Designing an antibody Fv against heat shock protein 15

The target is heat shock protein 15 from Gammaproteobacteria: MESVRIDSWLWAARFFKTRTLAKNAIEGGKIHIDGNRTKASKAVQSGQTVTISKGTEHFEVVVRGLSNKRGPAKVAQTLYEETTESVAKREMNSEQRKLARAAAAAPDHKPSKKERRDIQRFKRDNLE

The starting Fv, numbered sequentially along its heavy and light chains, is: VH: QVQLQESGPGLVKPSETLSLTCTVSGFSEPVLVVHWVRQAPGKGLEWLGVIASTGRTVYNTPFTSRLTISVDTSKNQFSLKLSSVTAADTAVYYCARLFDKYLDHWGQGTLVTVSS VL: EIVLTQSPDFQSVTPKEKVTITCRASQSYGNNLHWYQQKPDQSPKLLIKHISTLESGIPSRFSGSGSGTDFTLTINSLEAEDAATYYCQQYYASRITFGQGTKLEIK

Here is the predicted structure of the unmutated complex.
């Protein structure tokens, strides 16, 4: 594979639905390569660490494949490997945000058993 | 009051499976990532692998066929099994918490001797 | 694969001297390089994180520096309690690599 731009790679890896969205995130400082802010045209290389801030989520991934073509999710997932710390932090932060929303909605009630099962299912599906 | 504590048999016969448990306590938030590191007598530190609280693992390449790391979050326990051990596996085994890419808390270590 | 090579392997030093320990990485993977101290029969203890940041409770005579593939731990005015083995450690892609260690003894 010849060089692949970071904006195309982020789109191919399915972190963003369009290349324009990926480019906007890069220009907004939401994307770092090996700890450094980047340009949309910067070529990405296998083995580099890419951090992605997307809404309330933060990903840290290692580039494992290069592609400028957007395939199915299973193919896109082969382009990167998310770090163990990143997966664990995302799960913890997602759970804390859901608990904070439940408390802020101001029902004087505890999360149901169903709500806890739904949170665990969500975490499992997003981590595999 | 943060503590990681390794436990398990101190003596294991060759060809058998070494089995250890790391129990974590005293943390105000769940421990998310634990690494296992060993040290043969008189030698340096050797990284074995890592587990996230989600169950995701990464193993050091020489150990991929023999090593299993697991977690039971309900018991705050992280476990290690190393199969087909030899005298070369005699070492002090540590578990340690990863924080911000470094190991900020280590267990006291447990010596495992592999002897016929 | 990352290989961290420390130098020297061993050094006998006089109290109050300045000690320099180096760590060379086979490849550069950013600033996730850390230093640990291990005294006999004890677990390793974090000294310096992210190349140069002292861990809380560590005396100011310890310092770290470096970039790229070359890193240094410095002990200014060595104390007798600093007799220990020192390890550098790098993090990359969920993986950890340690240097082979540098043992310091007091003359």
């Amino acid at each position: 594979m010849e060089s692949v731009r970071i904006d195309s790679w982020l789109w191919a890896a399915r972190f963003f639905k369009t290349r324009t969205l990926a480019k906007n995130a890069i220009e907004g400082g939401k994307i770092h390569i090996d700890g450094n802010r980047t340009k949309a045209s910067k070529a990405v290389q296998s083995g580099q660490t890419v951090t992605i801030s997307k809404g309330t989520e933060h990903f840290e991934v290692v580039v494992r494949g290069l592609s400028n073509k957007r395939g199915p999710a299973k193919v896109a997932q082969t382009l990167y490997e998310e770090t163990t710390e990143s997966v664990a932090k995302r799960e913890m932060n997602s759970e804390q945000r859901k608990l904070a929303r439940a408390a802020a909605a101001a029902p004087d009630h505890k999360p149901s058993k169903k709500e806890r099962r739904d949170i665990q299912r969500f975490k499992r599906d997003n981590l595999e | 009051q943060v503590q990681l504590q390794e436990s398990g048999p101190g003596l294991v016969k060759p060809s058998e499976t070494l089995s250890l448990t790391c129990t974590v306590s005293g943390f105000s938030e769940p421990v998310l990532v634990v690494h296992w590191v060993r040290q043969a007598p008189g030698k340096g530190l050797e990284w074995l692998g890592v587990i996230a609280s989600t169950g995701r693992t990464v193993y050091n390449t020489p150990f991929t066929s023999r090593l299993t790391i697991s977690v039971d979050t309900s018991k705050n326990q992280f476990s290690l099994k190393l199969s087909s051990v030899t005298a070369a596996d005699t070492a002090v085994y540590y578990c340690a918490r990863l924080f911000d890419k470094y190991l900020d808390h280590w267990g006291q270590g447990t010596l495992v001797t592999v002897s016929s | 694969e990352i290989v961290l090579t420390q130098s020297p392997d061993f050094q006998s030093v006089t109290p109050k001297e300045k000690v320099t320990i180096t760590c060379r990485a086979s490849q550069s993977y950013g600033n996730n390089l850390h230093w640990y101290q291990q005294k006999p029969d004890q677990s390793p203890k974090l000294l310096i994180k992210h190349i140069s940041t002292l861990e809380s409770g560590i005396p100011s005579r310890f310092s770290g520096s470096g970039s790229g593939t070359d890193f240094t731990l410095t002990i200014n005015s060595l104390e007798a309690e600093d007799a220990a083995t020192y390890y550098c450690q790098q993090y990359y892609a969920s993986r950890i690599t340690f240097g082979q260690g540098t043992k310091l003894e007091i003359k």

All structures and binding outcomes here are computer predictions, not measurements.

The first mutant, heavy A52L + light Y92F, is expected to be a much weaker binder than the start. Heavy A52 originally rests on target T84, while light Y92 lies against target G47 and hydrogen-bonds to its backbone. Leucine adds bulk and phenylalanine lacks the hydroxyl, but the mutant has no reliable pose to show which matters.

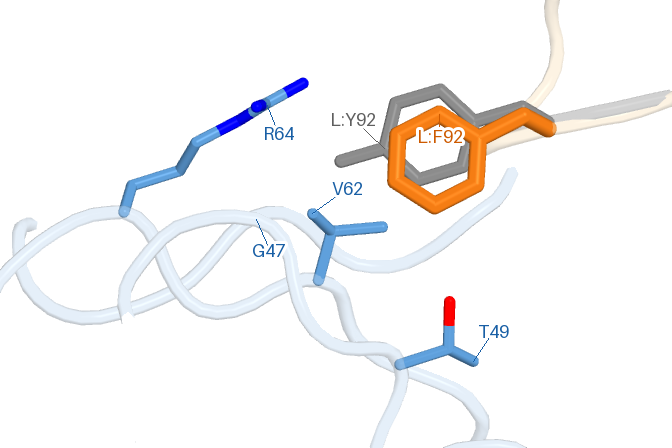
Light Y92F overlaid on the starting pose, with the old side chain gray, the new one orange and target G47, V62 and R64 blue. Each close-up shows one of several predicted models, with close polar atoms joined by dashes; a bond that most other predictions lack is treated as absent in the text.

Heavy V58K + heavy L98F is expected to bind more strongly and becomes the current lead. In CDR-H2, heavy V58 only grazes target T84, whereas lysine forms a salt bridge with target E81, despite the positive target R64 nearby. Heavy F98 in CDR-H3 sits against target E85, as leucine did. The new charge pair is a plausible reason for the gain, though the aromatic ring and a shift in pose may contribute.

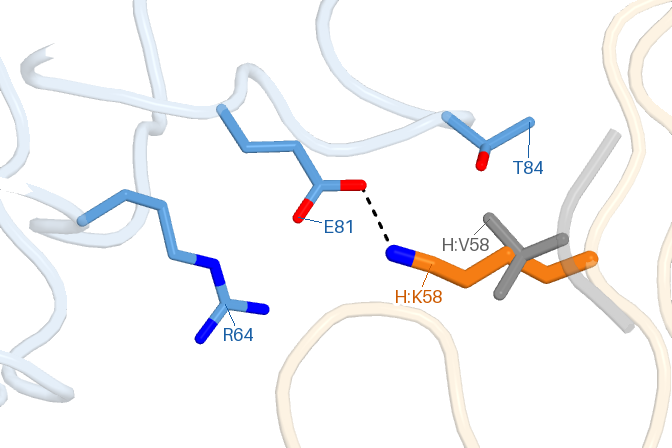
Heavy V58K beside target R64, E81 and T84.

With heavy T57S + light Y92S, predicted binding falls far below the current lead. Heavy T57 has no lasting contact with the target, while light Y92S removes the ring that lies on target G47. No dependable pose emerges, so the cause stays open.

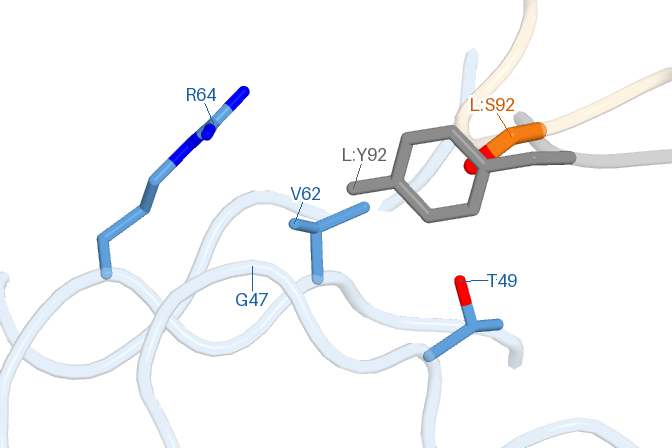
Light Y92S near target G47, V62 and R64.

Light Y91L + light Y92S is expected to be a stronger binder, and both CDR-L3 mutations are kept. Light position 91 gives up its hydrogen bond and packing with target E85, and position 92 trades target G47 for a hydrogen bond to target R64. The Fv shifts, and heavy R56 gains a salt bridge with target E91. Since light Y92S also appears in the previous mutant, its value seems to depend on the accompanying mutation.

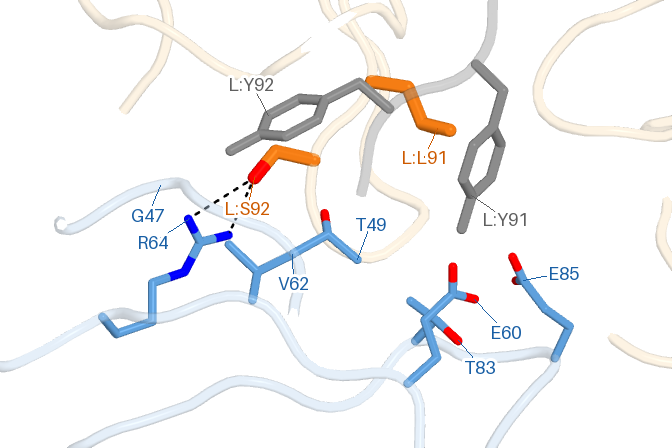
Light Y91L + light Y92S with target G47, R64 and E85.

Light S28D + light S92A gives a far weaker predicted binder, with no trustworthy pose. Alanine cannot make the side-chain hydrogen bond that light S92 offers target R64. Aspartate also puts a charge where light S28 just brushes target G47, so either mutation could be responsible.

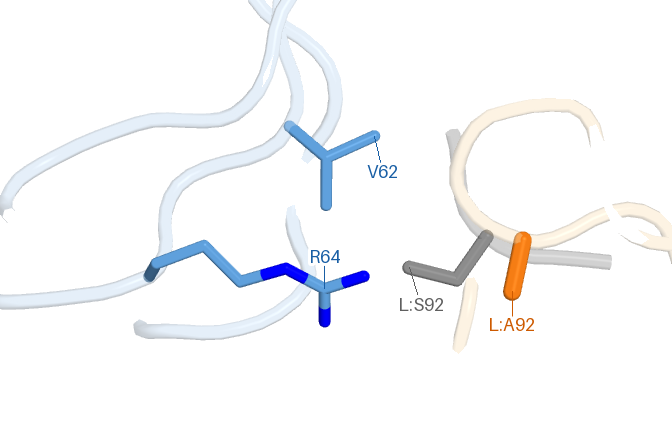
Light S92A next to target V62 and R64.

For heavy V50K + light R95Y, the expectation is much weaker binding. In the current lead, light R95 forms a salt bridge with target E81, though it lies near the like-charged target R64. Tyrosine removes both attraction and repulsion, while lysine brings a long, charged side chain to where heavy V50 skims target T84. Losing the bridge may be costly, but the mutant cannot be placed with confidence.

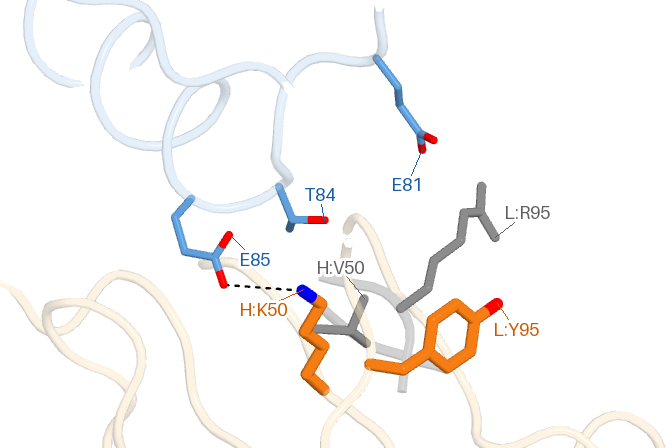
Heavy V50K + light R95Y with target E81, T84 and E85.

Heavy K101N + light S92W is also expected to bind far more weakly. Heavy K101 bridges target E60 and E85, whose charges asparagine cannot balance. Tryptophan puts a large ring in place of the serine bonded to target R64. Both are plausible costs, though the new pose is uncertain.

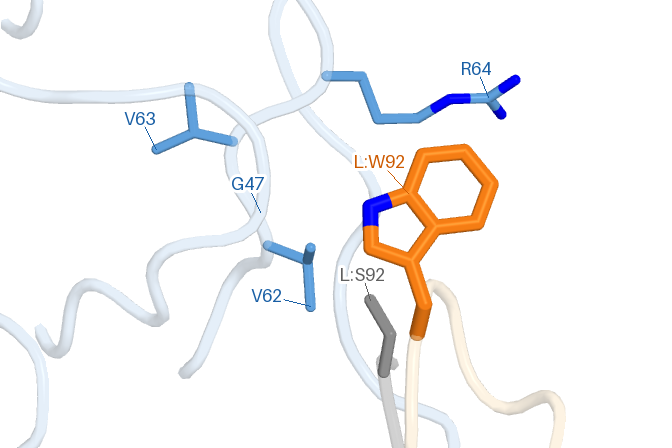
Light S92W among target G47, V62 and R64.

Predicted binding drops sharply with heavy R56Y + heavy K58I. The salt bridges from heavy R56 to target E91 and from heavy K58 to target E81 both disappear, as does the bond from light S92 to target R64. Tyrosine lies against target T84 and V87 and takes over the lysine's hydrogen bond to the target E82 backbone, while isoleucine contacts target E81 and T84. The extra packing apparently fails to repay the lost polar contacts.

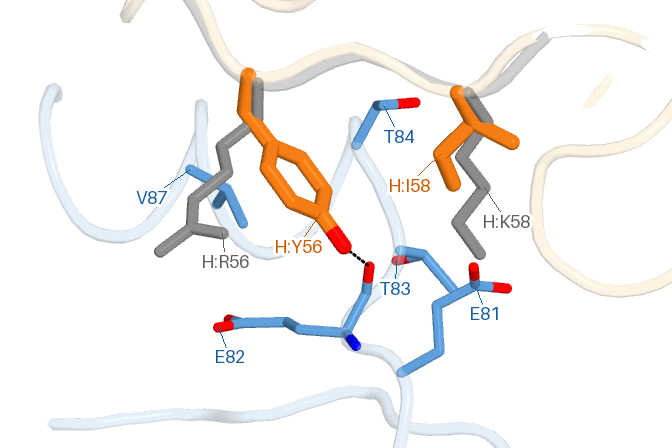
Heavy R56Y + heavy K58I near target E81, E82, T84 and V87, with the old binder overlaid on the new pose.

Heavy A52Y + light Y29F is expected to be a much weaker binder. Heavy A52 lightly touches target T84 and A88, so a tyrosine may crowd that helix. Light Y29, which rests on target G47, loses its hydroxyl. There is no reliable pose to separate these effects.

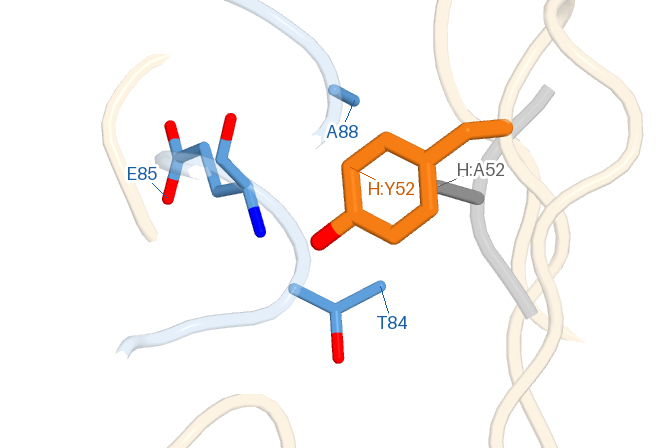
Heavy A52Y beside target T84, E85 and A88.

Heavy A52W + light A93K likewise brings a large loss in predicted binding and leaves the pose unresolved. Light A93 fits against target V62 and E81, where lysine may be too long despite its favorable charge. Leucine, tyrosine and tryptophan at heavy position 52 have all accompanied steep losses, suggesting limited room, although none was tried alone.

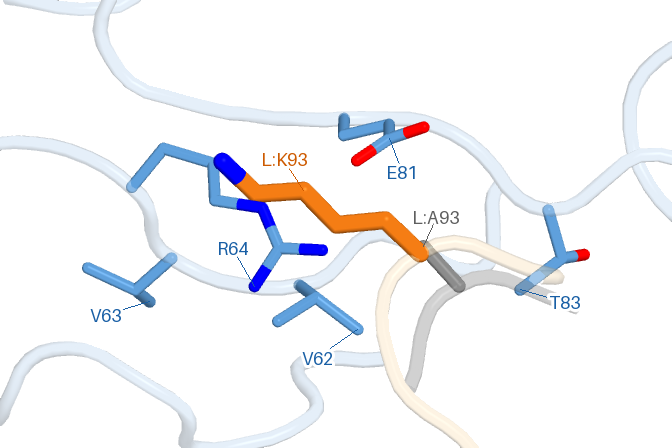
Light A93K overlaid on the earlier pose, near target V62, R64 and E81.

Much weaker binding is expected from heavy R56D + heavy K58R. Arginine at heavy position 58 preserves the salt bridge to target E81 and the bond to the target E82 backbone. The aspartate, however, loses the bridge to target E91 and hardly reaches target T84 and V87, and the pose shifts. A short, negative side chain on this acidic surface is the likelier problem.

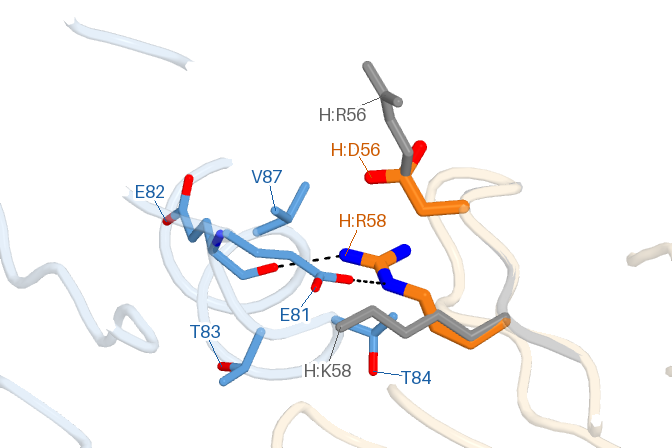
Heavy R56D + heavy K58R near target E81, E82, T84 and V87, with the old binder overlaid on the new pose.

Heavy V31M + heavy R56Y is expected to be a stronger binder and takes over as the current lead. In CDR-H1, heavy V31 has no stable contact, but the longer methionine reaches target E85, A88 and M92 along the helix. Heavy Y56 gives up the salt bridge to target E91 and lies on target T84 and V87, while heavy V50 also settles against target T84. The same tyrosine fared badly alongside heavy K58I, which suggests that keeping the lysine, adding the methionine, or both make the difference.

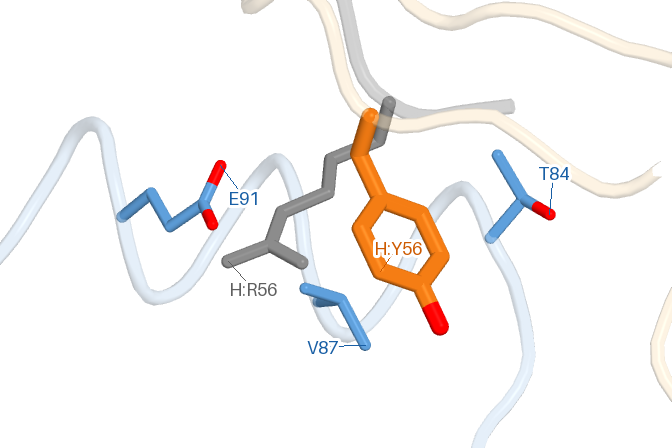
Heavy R56Y with target T84, V87 and E91.

Against this lead, heavy V50L + heavy K101H is predicted to bind far more weakly, and no convincing pose is found. Histidine is shorter than lysine and mostly neutral, so it is unlikely to sustain the bridges to target E60 and E85. Leucine may also disturb the fit that heavy V50 has with target T84.

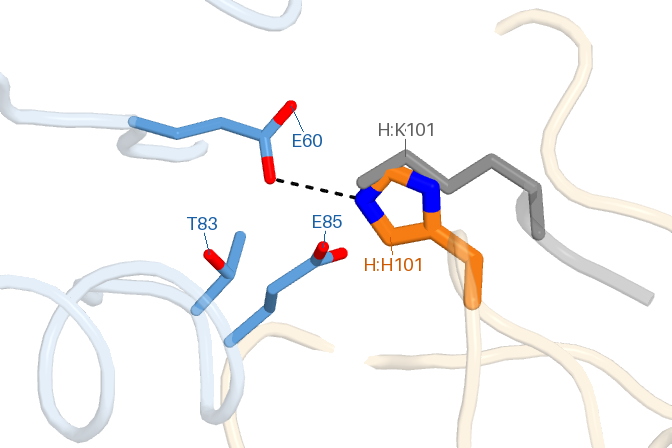
Heavy K101H near target E60, T83 and E85.

Light S92L + light A93V is expected to be a much weaker binder. Leucine exchanges the hydrogen bond to target R64 for contact with target V62. Valine keeps the alanine's contacts with target V62 and E81 and adds target T83, while light R95 stops packing against target E81. More hydrophobic bulk seems a poor trade on this partly charged patch.

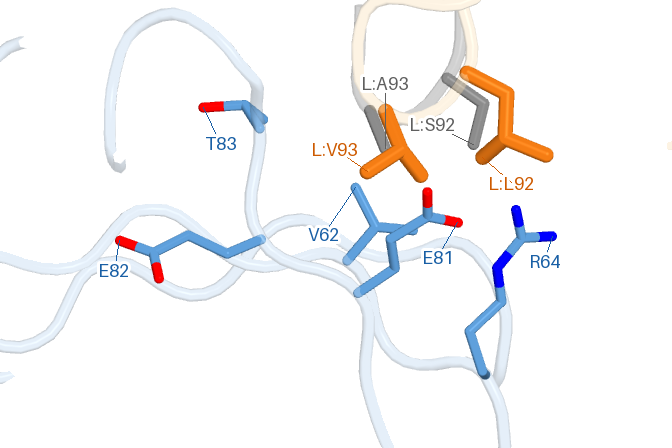
Light S92L + light A93V with target V62, R64, E81 and T83.

With heavy T54I + light R95P, predicted affinity falls steeply. Heavy T54 sits on target A88 and hydrogen-bonds to target E91, a bond the isoleucine side chain cannot make. Proline removes the salt bridge from light R95 to target E81 and may reshape CDR-L3. Lacking a firm pose, these explanations remain inferences.

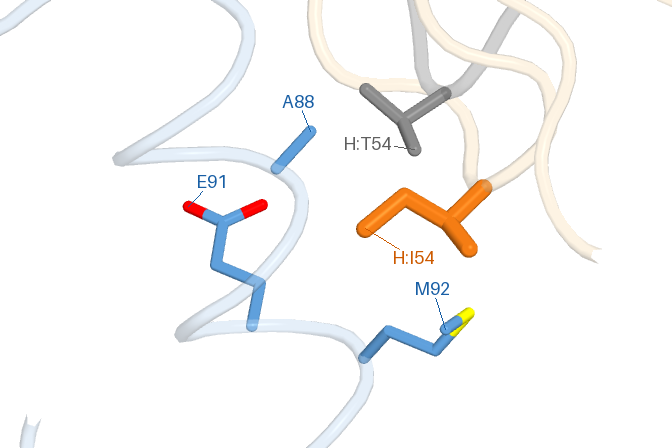
Heavy T54I beside target A88, E91 and M92.

Heavy T54D + heavy K101V is expected to bind far more weakly than the current lead. Aspartate puts a negative charge where threonine bonded to target E91, and valine removes the positive partner of target E60 and E85. Both probably worsen the charge match, although the mutant's placement is uncertain.

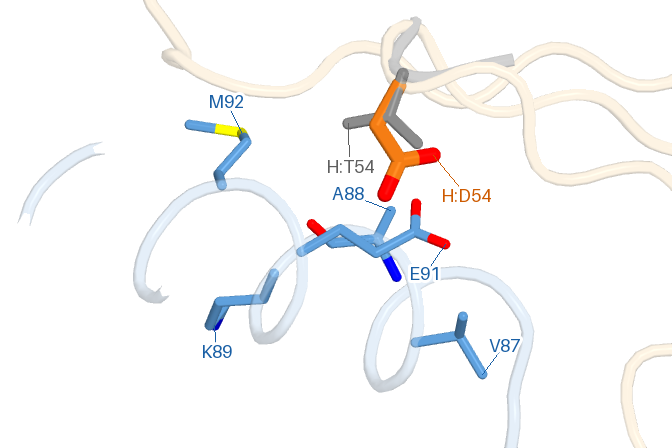
Heavy T54D overlaid on the earlier pose, near target A88, E91 and M92.

The best design overall carries heavy V31M + R56Y + V58K + L98F and light Y91L + Y92S. Its interface is confidently modelled, and it is expected to be a far stronger binder than the start.

Its sequence is: VH: QVQLQESGPGLVKPSETLSLTCTVSGFSEPMLVVHWVRQAPGKGLEWLGVIASTGYTKYNTPFTSRLTISVDTSKNQFSLKLSSVTAADTAVYYCARFFDKYLDHWGQGTLVTVSS VL: EIVLTQSPDFQSVTPKEKVTITCRASQSYGNNLHWYQQKPDQSPKLLIKHISTLESGIPSRFSGSGSGTDFTLTINSLEAEDAATYYCQQLSASRITFGQGTKLEIK

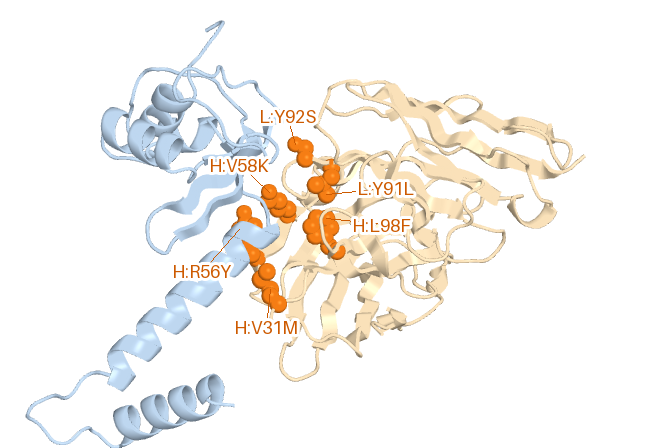
The final complex, with the target pale blue, the Fv pale orange and side chains that differ from the start as orange spheres.

The predictions favor a binder that meets this target's glutamates with positive charges: heavy K101 for target E60 and E85, and heavy K58 and light R95 for target E81. Along the target helix from T84 to M92, they favor hydrophobic and aromatic packing from heavy M31, V50, Y56 and F98. Small hydroxyl-bearing residues supply hydrogen bonds, from heavy T54 to target E91, light S92 to target R64, and light S94 to target T84 and E85. Light Y29 covers target G47, and compact light A93 fits against target V62 and E81.

Because the mutations came in pairs, advice on single positions is tentative. Still, the predictions argue against removing those positive charges, placing acids at heavy 54 or 56, or enlarging heavy A52, light S92 or light A93.